# Fitting a nanobody to a helical patch on ribonuclease HII

A protein surface that mixes exposed leucines with charged side chains poses a chemical dilemma: a binder has to cover the greasy groups without stranding the charges away from water. The site considered here, on the ribonuclease HII of an Actinomycetota bacterium, is such a surface. Every structure and every verdict on binding below comes from computation, not experiment.

Target sequence: MASSRKGKPRATDGSGALFTHDLGLDCDLVAGADEAGRGCLAGPIVAAAVLLDRACLESEGNGRLSGIGDSKKLTAKARERLYPEVLTCAVRVVVVMRSARYIDAHGLHVSNIECLAKAIEGLGAGPEAVTLVDGFALKDCQVPHRKLVKGDNTSAAVAAASVIAKVTRDRCMARAGIQYEGYGFEGHKGYASPGHRDAIRLLGPSPIHRLSFDSDAYAA

Starting nanobody: QVQLQESGGGLVQAGGSLRLSCAASERLDDSWVVGWFRQAPGREREFLAQIRWADDNTYYAESVKDRTTISRDNAKNTVYLEMNNLNADDTGIYFCAALNRRISYPGGPEIYWGQGTQVTVSS

Modelled complex:
């Protein structure tokens, strides 16, 4: 064949392009990894890795995983719908977390890279899988992988990982809001906001606040 | 719904003292923390002091801790802020704020603010 035209999704939602991308990798297994909570004043960093097979990639973009994409751009309802569907469709899912205290002791970047590396290592995929990591090359990781900039807008496997990481972290923060009352963790998920900073000043930082972060809320 | 009313502001000479009051419209219990903030012209709101209703535990901003006292009168449902040795940098609107630690809200913490009382320090 002198040339071929790569297929684009036609008259479908944006998630179709994500599945087309992964199908184009010419492999039977695609793994994706992403994290949530890197920029928060409080709570854990959470990484997730998701392994999808070709059968899932061929069929579920218009089925169980319809509408999947960048977890930050999905509504909370959409993420909650997709979360169990990813668990059902995926060959395997791994979640790795690091606490605020760990981040304070070891550094944010180190904690982030470690979480992502352990997540893809935990998938146990063989050399026949292509592994995509959102935004980071993991220098000390034994699993072959590719950095994918804005991977949650490019790859179905990375988008699935983004949903798992985000929902897992959001649920941790909702539970934290019950345990550490008054900070509003159930709403802002530990991110900075005027109300969050004022609550830190009125209540003092909680045990899950990242004291190593440079925030004017801690200047009291 | 708690409403907070500050009083005791006004014009104060440099080197003088202030005593502000914050009256709450409802009786406060052990779940409440009450604090004082101020806002100088053109600046962001600044934390000064807080008191925990349960045990009178207090905490002060480093910038004012050596000349500031927060206290309460449980019978009057009132919190006080005393600050000595005032200077021009203490000019601003002083706000009382209260937070009930047991109120759960999906949109974030619910902090009740007073309308503020003006303190002006002149030389």
């Amino acid at each position: 064949m002198a040339s071929s035209r790569k297929g684009k999704p036609r008259a479908t939602d944006g998630s179709g392009a994500l599945f087309t991308h992964d199908l184009g990798l010419d492999c039977d297994l695609v793994a994706g990894a992403d994290e949530a909570g890197r920029g928060c004043l409080a709570g854990p960093i959470v990484a997730a890795a998701v392994l999808l097979d070709r059968a899932c990639l061929e069929s579920e973009g218009n089925g169980r995983l319809s509408g999947i994409g960048d977890s930050k751009k999905l509504t909370a309802k959409a993420r909650e719908r997709l979360y169990p569907e990813v668990l059902t469709c995926a060959v395997r899912v791994v979640v790795v977390m690091r606490s605020a205290r760990y981040i304070d002791a070891h550094g944010l970047h180190v904690s982030n890279i470690e979480c992502l590396a352990k997540a893809i290592e935990g998938l146990g995929a063989g050399p026949e899988a292509v592994t995509l990591v959102d935004g980071f090359a993991l220098k000390d990781c034994q699993v072959p992988h590719r950095k994918l900039v804005k991977g949650d807008n490019t790859s179905a496997a990375v988008a699935a990982a983004s949903v798992i990481a985000k929902v897992t972290r959001d649920r941790c923060m909702a539970r934290a809001g019950i345990q550490y009352e008054g900070y509003g963790f159930e709403g802002h998920k530990g991110y900075a906001s005027p109300g969050h900073r004022d609550a830190i000043r009125l209540l003092g930082p909680s045990p899950i606040h990242r004291l190593s972060f440079d925030s004017d809320a801690y200047a009291a | 719904q708690v409403q907070l009313q500050e009083s005791g502001g006004g014009l104060v000479q440099a080197g003088g003292s202030l005593r502000l009051s914050c009256a709450a419209s409802e009786r406060l219990d052990d779940s409440w923390v009450v604090g004082w903030f101020r806002q100088a012209p053109g600046r962001e709101r600044e934390f000064l002091a807080q008191i925990r209703w349960a045990d009178d535990n207090t905490y002060y901003a480093e910038s004012v801790k050596d000349r500031t006292t927060i206290s309460r009168d449980n019978a009057k449902n009132t919190v006080y802020l005393e600050m000595n040795n005032l200077n021009a940098d203490d000019t601003g609107i002083y706000f009382c704020a209260a937070l009930n630690r047991r109120i759960s809200y999906p949109g974030g913490p619910e902090i009740y603010w007073g309308q503020g009382t003006q303190v002006t320090v002149s030389s």

Residues are numbered sequentially along each chain, not by an antibody convention.

In the starting model, target L202 and L203 lie on a helix that also carries D198, A199 and R201, beside a stretch running from E181 to E186. The nanobody meets this surface with its binding loops, CDR1 to CDR3, and part of its framework. Each candidate is made from, and compared with, the baseline, meaning the best design so far.

## G35F + R102K + P106I

The candidate G35F + R102K + P106I ranks lower than the baseline. All three original residues make only glancing contact: G35 in CDR1 with target L202, and R102 and P106 in CDR3 with target E181 and E186/G187, respectively. The candidate cannot be placed reliably on the target, so its new contacts are unknown and no single substitution can be blamed.

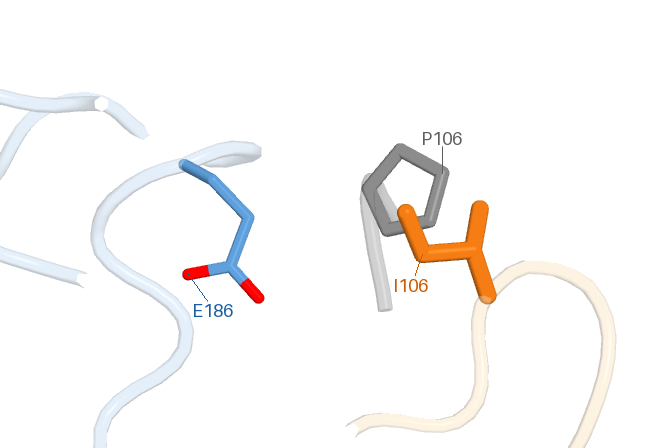
P106I near target E186, overlaid on the baseline pose, with the old side chain gray, the new one orange and the target residue blue. Throughout, dashed lines are the polar contacts of just the one model drawn; a bond that most other predictions lack is treated as absent in the text.

## L99F + R102M + Y105K

With L99F + R102M + Y105K, all in CDR3, the nanobody is predicted to bind more weakly. In the baseline, L99 rests against target A199, L202 and L203, R102 grazes target E181, and the Y105 backbone hydrogen-bonds to target E186. No dependable arrangement emerges for the candidate. A rigid ring may fit the helix less well than leucine does, although the other substitutions could matter too.

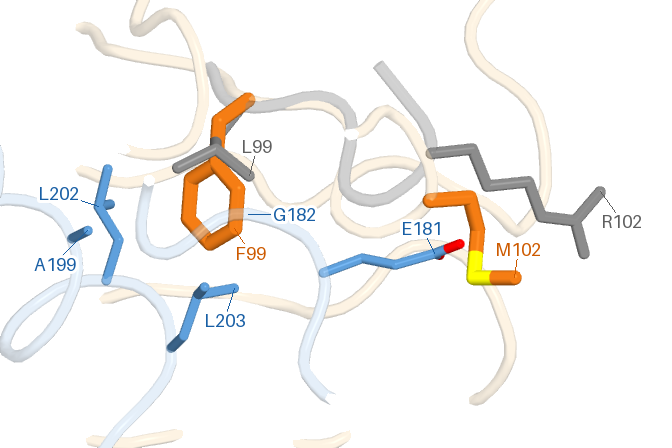
L99F and R102M overlaid on the baseline pose, with target E181, G182, A199, L202 and L203.

## G35I + A97I + R102E

Combining G35I + A97I + R102E lowers the ranking. Binder G35 and A97, at the base of CDR3, both lightly touch target L202, and two isoleucines could crowd it. R102E also puts a negative charge where arginine approaches target E181. Either explanation is an inference, since the candidate's position is uncertain.

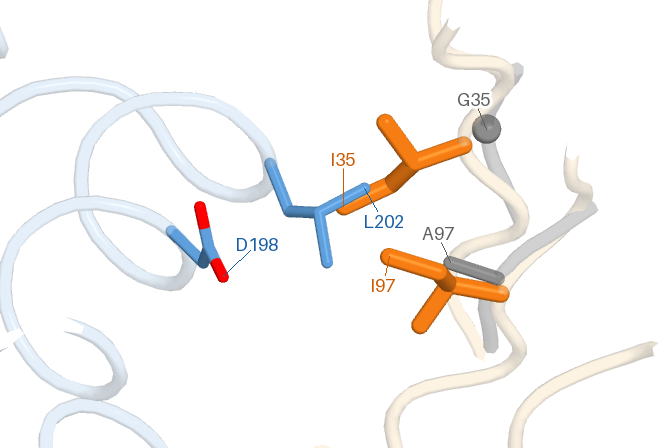
A97I and G35I superimposed on the baseline pose, beside target D198 and L202.

## G35Y

On its own, G35Y is predicted to bind more weakly. Glycine only brushes target L202, which might look like a gap to fill, yet tyrosine leaves the model without a settled complex. The likely reading is that this CDR1 position lacks room for a large ring.

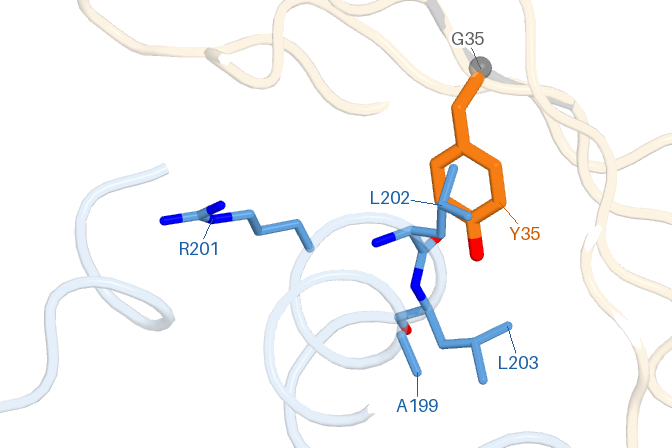
G35Y laid onto the baseline pose, with target A199, R201, L202 and L203.

## R101E

The charge reversal R101E ranks below the baseline. This CDR3 arginine lies against target L203, a reminder that arginine has a hydrocarbon stem as well as a charged tip. Glutamate's contacts cannot be established, but it offers a shorter stem and might be repelled by nearby target E181.

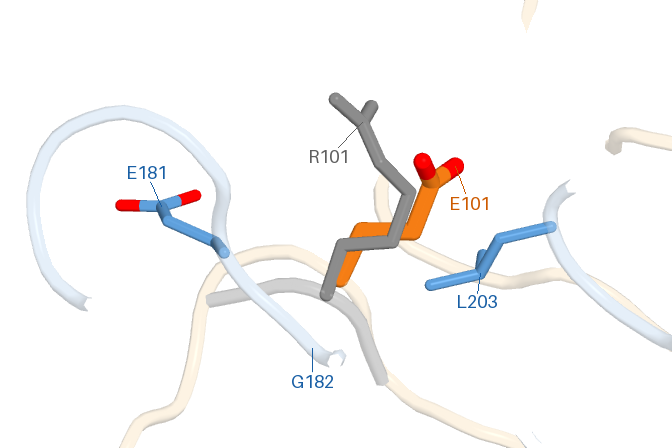
R101E overlaid on the baseline pose, near target E181, G182 and L203.

## Q50F + P109D

Weaker binding is predicted for Q50F + P109D. Q50 in CDR2 touches target L202 and hydrogen-bonds to its backbone, while P109 in CDR3 nestles against target Y183, G195 and A199. Phenylalanine cannot make that hydrogen bond, and aspartate would bring charge into an uncharged contact. The candidate has no trustworthy placement, and the two costs cannot be separated.

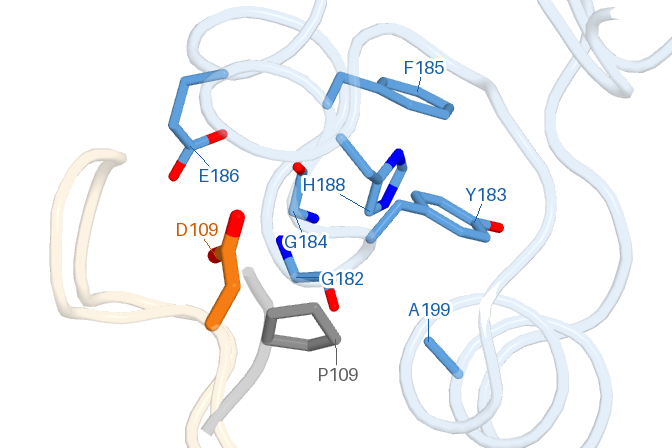
P109D superimposed on the baseline pose, among target residues including Y183, G184, E186 and A199.

## P109A

P109A alone also ranks lower, and its binding geometry is unresolved. Alanine adds no charge, so the result suggests that proline itself is useful. Its ring offers more surface to target Y183, G195 and A199, and it restricts the backbone in a way that may hold CDR3 in shape.

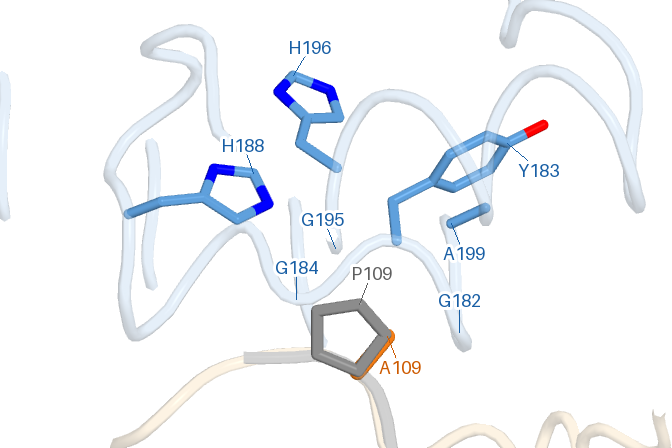
P109A with surrounding target residues, including Y183, G195 and A199.

## R101Q

The R101Q candidate is predicted to bind more weakly. Without a reliable complex, the fate of the contact with target L203 is unknown. Because neutral glutamine loses ground as glutamate does, repulsion cannot be the whole explanation. Arginine's length, its positive charge or both probably help.

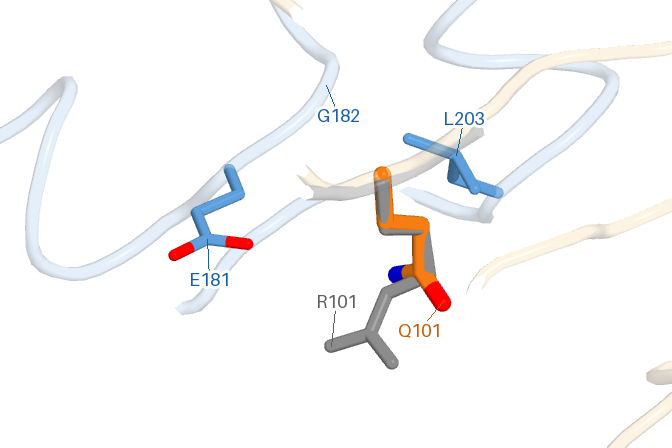
R101Q beside target E181, G182 and L203.

## Q50V + W53L + I103L

The candidate Q50V + W53L + I103L ranks far higher and becomes the baseline, with all three substitutions carried forward. V50 gives up glutamine's hydrogen bond to the backbone of target L202 but stays against that residue. Neither position 53 in CDR2 nor position 103 in CDR3 has a persistent target contact before or after. Elsewhere, binder P109 gains contact with target G184.

A compact nonpolar side chain plausibly suits the target leucine better than an amide, which must shed water to be buried. Still, the other two substitutions may affect loop shape, so the credit belongs to the set.

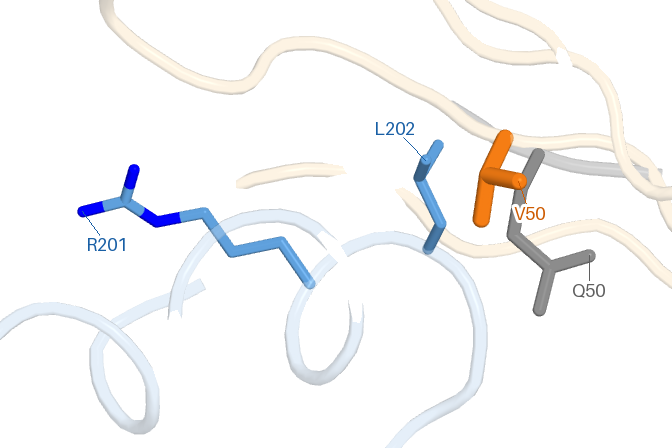
Q50V next to target R201 and L202.

## V33F + G35V + L99S

Much weaker binding is predicted for V33F + G35V + L99S. In the baseline, V33 in CDR1 and L99 both press on target L202 and L203, L99 also reaches target A199, and G35 skims L202. The candidate finds no convincing fit. It may crowd the leucine pair on one side while small, polar serine uncovers it on the other.

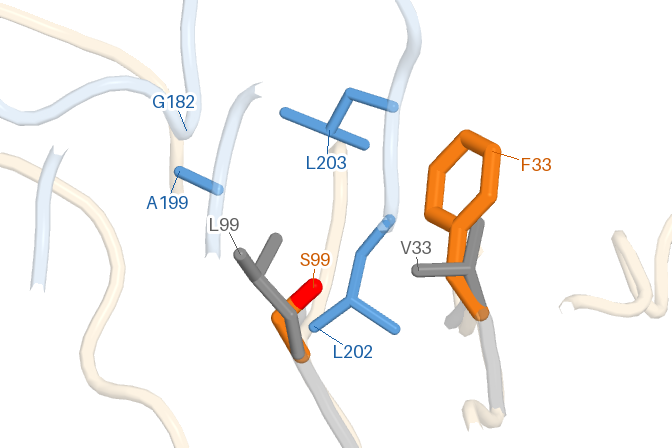
V33F and L99S laid onto the baseline pose, with target G182, A199, L202 and L203.

## L99Y + Y105F

L99Y + Y105F ranks far below the baseline and yields no reliable placement. By now binder Y105 only grazes target E186, whereas L99 still sits against target A199, L202 and L203. That makes L99Y the likelier cause, since it would push a larger ring and a hydroxyl into a nonpolar contact, but the pair does not isolate it.

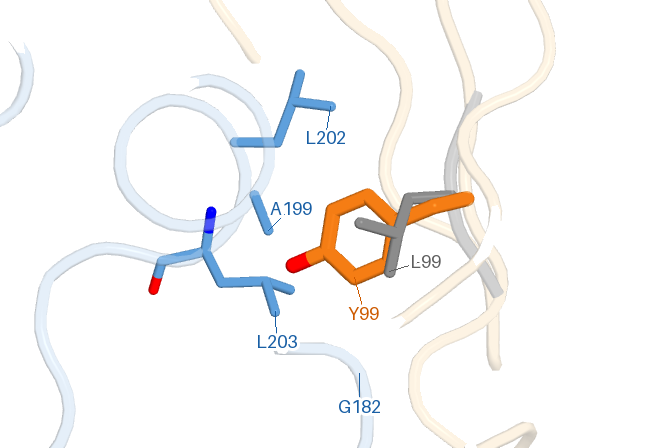
L99Y overlaid on the baseline pose, facing target G182, A199, L202 and L203.

## L99R + P109E

With L99R + P109E, the nanobody is predicted to bind far more weakly. L99 covers target A199 and the leucine pair, and P109 lies against target Y183, G184, G195 and A199. The new contacts are undetermined, but burying charges against these uncharged residues would probably be costly.

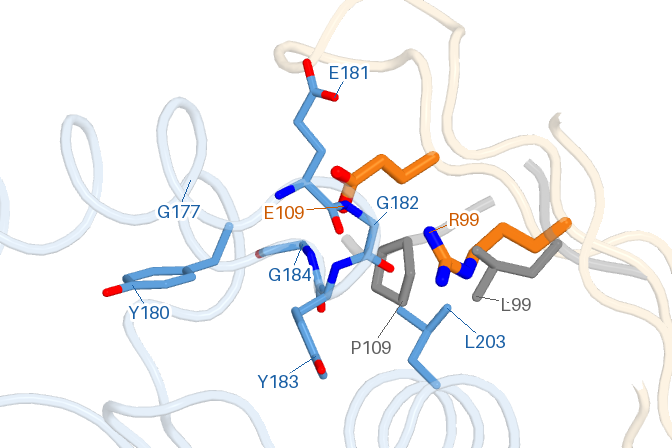
P109E and L99R superimposed on the baseline pose, with target residues including E181, Y183, G184 and L203.

## S104G

S104G ranks lower. In the current baseline, this CDR3 serine hydrogen-bonds to target E186. Glycine keeps only a faint contact there, and binder P109 loses its contact with target G184. The hydroxyl seems a useful partner for the carboxylate, and glycine's flexibility may also loosen the loop.

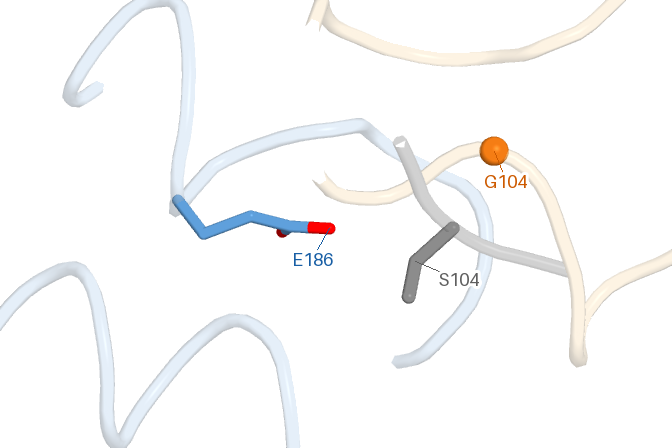
S104G beside target E186.

## E110L

E110L is predicted to bind more tightly and joins the baseline. Neither glutamate nor leucine at this CDR3 position holds a steady contact with the target, so contacts do not explain the gain. Removing a negative charge near a site with several acidic residues is one possibility, and a shift in loop conformation is another.

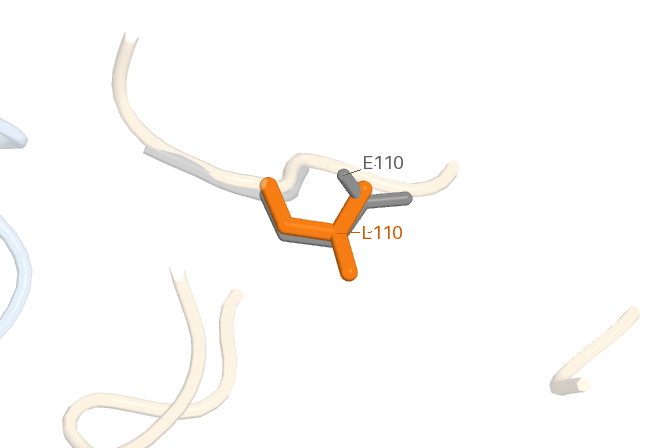
E110L, with no target residue close enough to be drawn.

## W32Y + N100V

The pair W32Y + N100V ranks higher, and both substitutions are kept. Position 32 in CDR1 has no lasting target contact in either form. In CDR3, V100 just reaches target G182, where asparagine has no steady partner.

The larger changes occur nearby: binder L103 now lies against target G177, I178 and E186, while binder R101 loses a backbone-to-backbone hydrogen bond with target G182. CDR3 appears to resettle and cover new surface, though either substitution could be responsible.

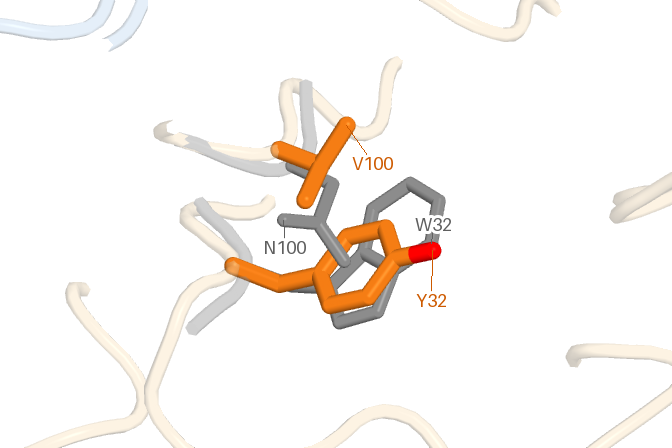
N100V and W32Y, with no target residue near enough to appear.

## P109Q

The P109Q candidate is predicted to bind more weakly. Proline's contacts with target Y183, G195 and A199 disappear, and glutamine forms no stable replacement. Binder L110 picks up target G182, evidently without making up the loss. As with alanine, the result points to a role for proline's compact, rigid ring.

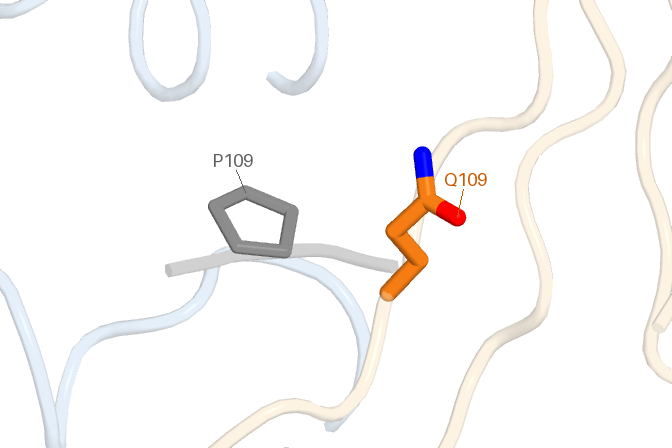
P109Q, with the baseline binder laid onto the new pose and no target residue close enough to be drawn.

## V33F + L99Y + I111S

V33F + L99Y + I111S ranks far lower. All three original residues touch target L202. V33 and L99 also meet target L203, L99 reaches target G182 and A199, and I111 in CDR3 lies along target D198. The candidate cannot be positioned with confidence. Two bulky rings and a small polar residue probably spoil the fit around the helix, in unknown shares.

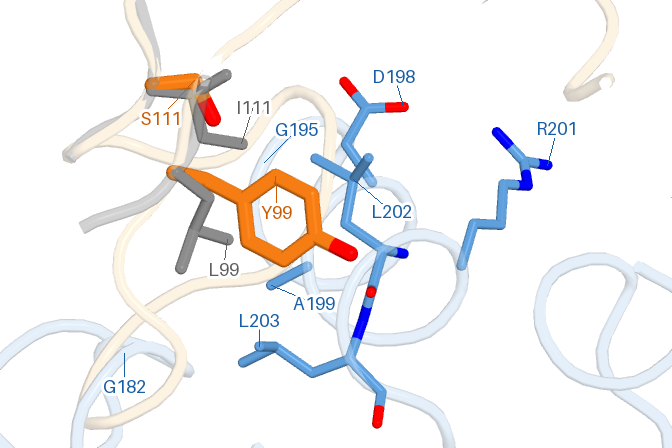
L99Y and I111S overlaid on the baseline pose, with target residues including D198, A199, L202 and L203.

## The resulting design

The best design carries W32Y + Q50V + W53L + N100V + I103L + E110L. It ranks far higher than the starting nanobody, and its interface is modelled with confidence.

Final sequence: QVQLQESGGGLVQAGGSLRLSCAASERLDDSYVVGWFRQAPGREREFLAVIRLADDNTYYAESVKDRTTISRDNAKNTVYLEMNNLNADDTGIYFCAALVRRLSYPGGPLIYWGQGTQVTVSS

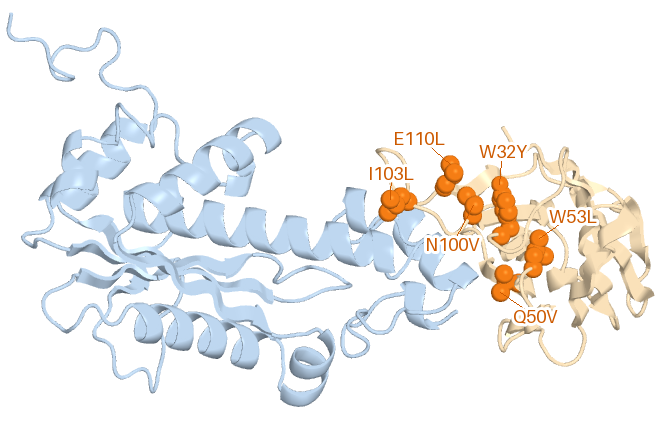
The whole final complex, with the target pale blue, the binder pale orange and side chains that differ from the start as orange spheres.

## What this target wants from a binder

The predictions favor a close-fitting nonpolar collar around target L202 and L203. Binder V33, V50, L99 and I111 supply it with branched aliphatic side chains. Framework aromatics extend the contact along the helix, with F37 on target R201 and L202, F47 on R201, and W113 on D198.

Beside that collar, the models favor proline at binder position 109, against target Y183, G195 and A199, and arginine at 101, spanning target E181 and L203. Serine at 104 provides hydrogen bonding to target E186, and L103 adds contact near target I178. Positions with little direct contact deserve attention too: leucine outranks glutamate at 110, and Y32 with V100 helps as a pair.

The predictions argue against a large ring at binder position 35 and against replacing R101, S104 or P109, each on the evidence of single substitutions. Candidates with phenylalanine at 33, serine at 111, or an aromatic, polar or charged residue at 99 also rank lower, although those substitutions appear only in combinations. Around the target's leucines, the modelled preference is for modest nonpolar side chains, without added bulk or buried charge.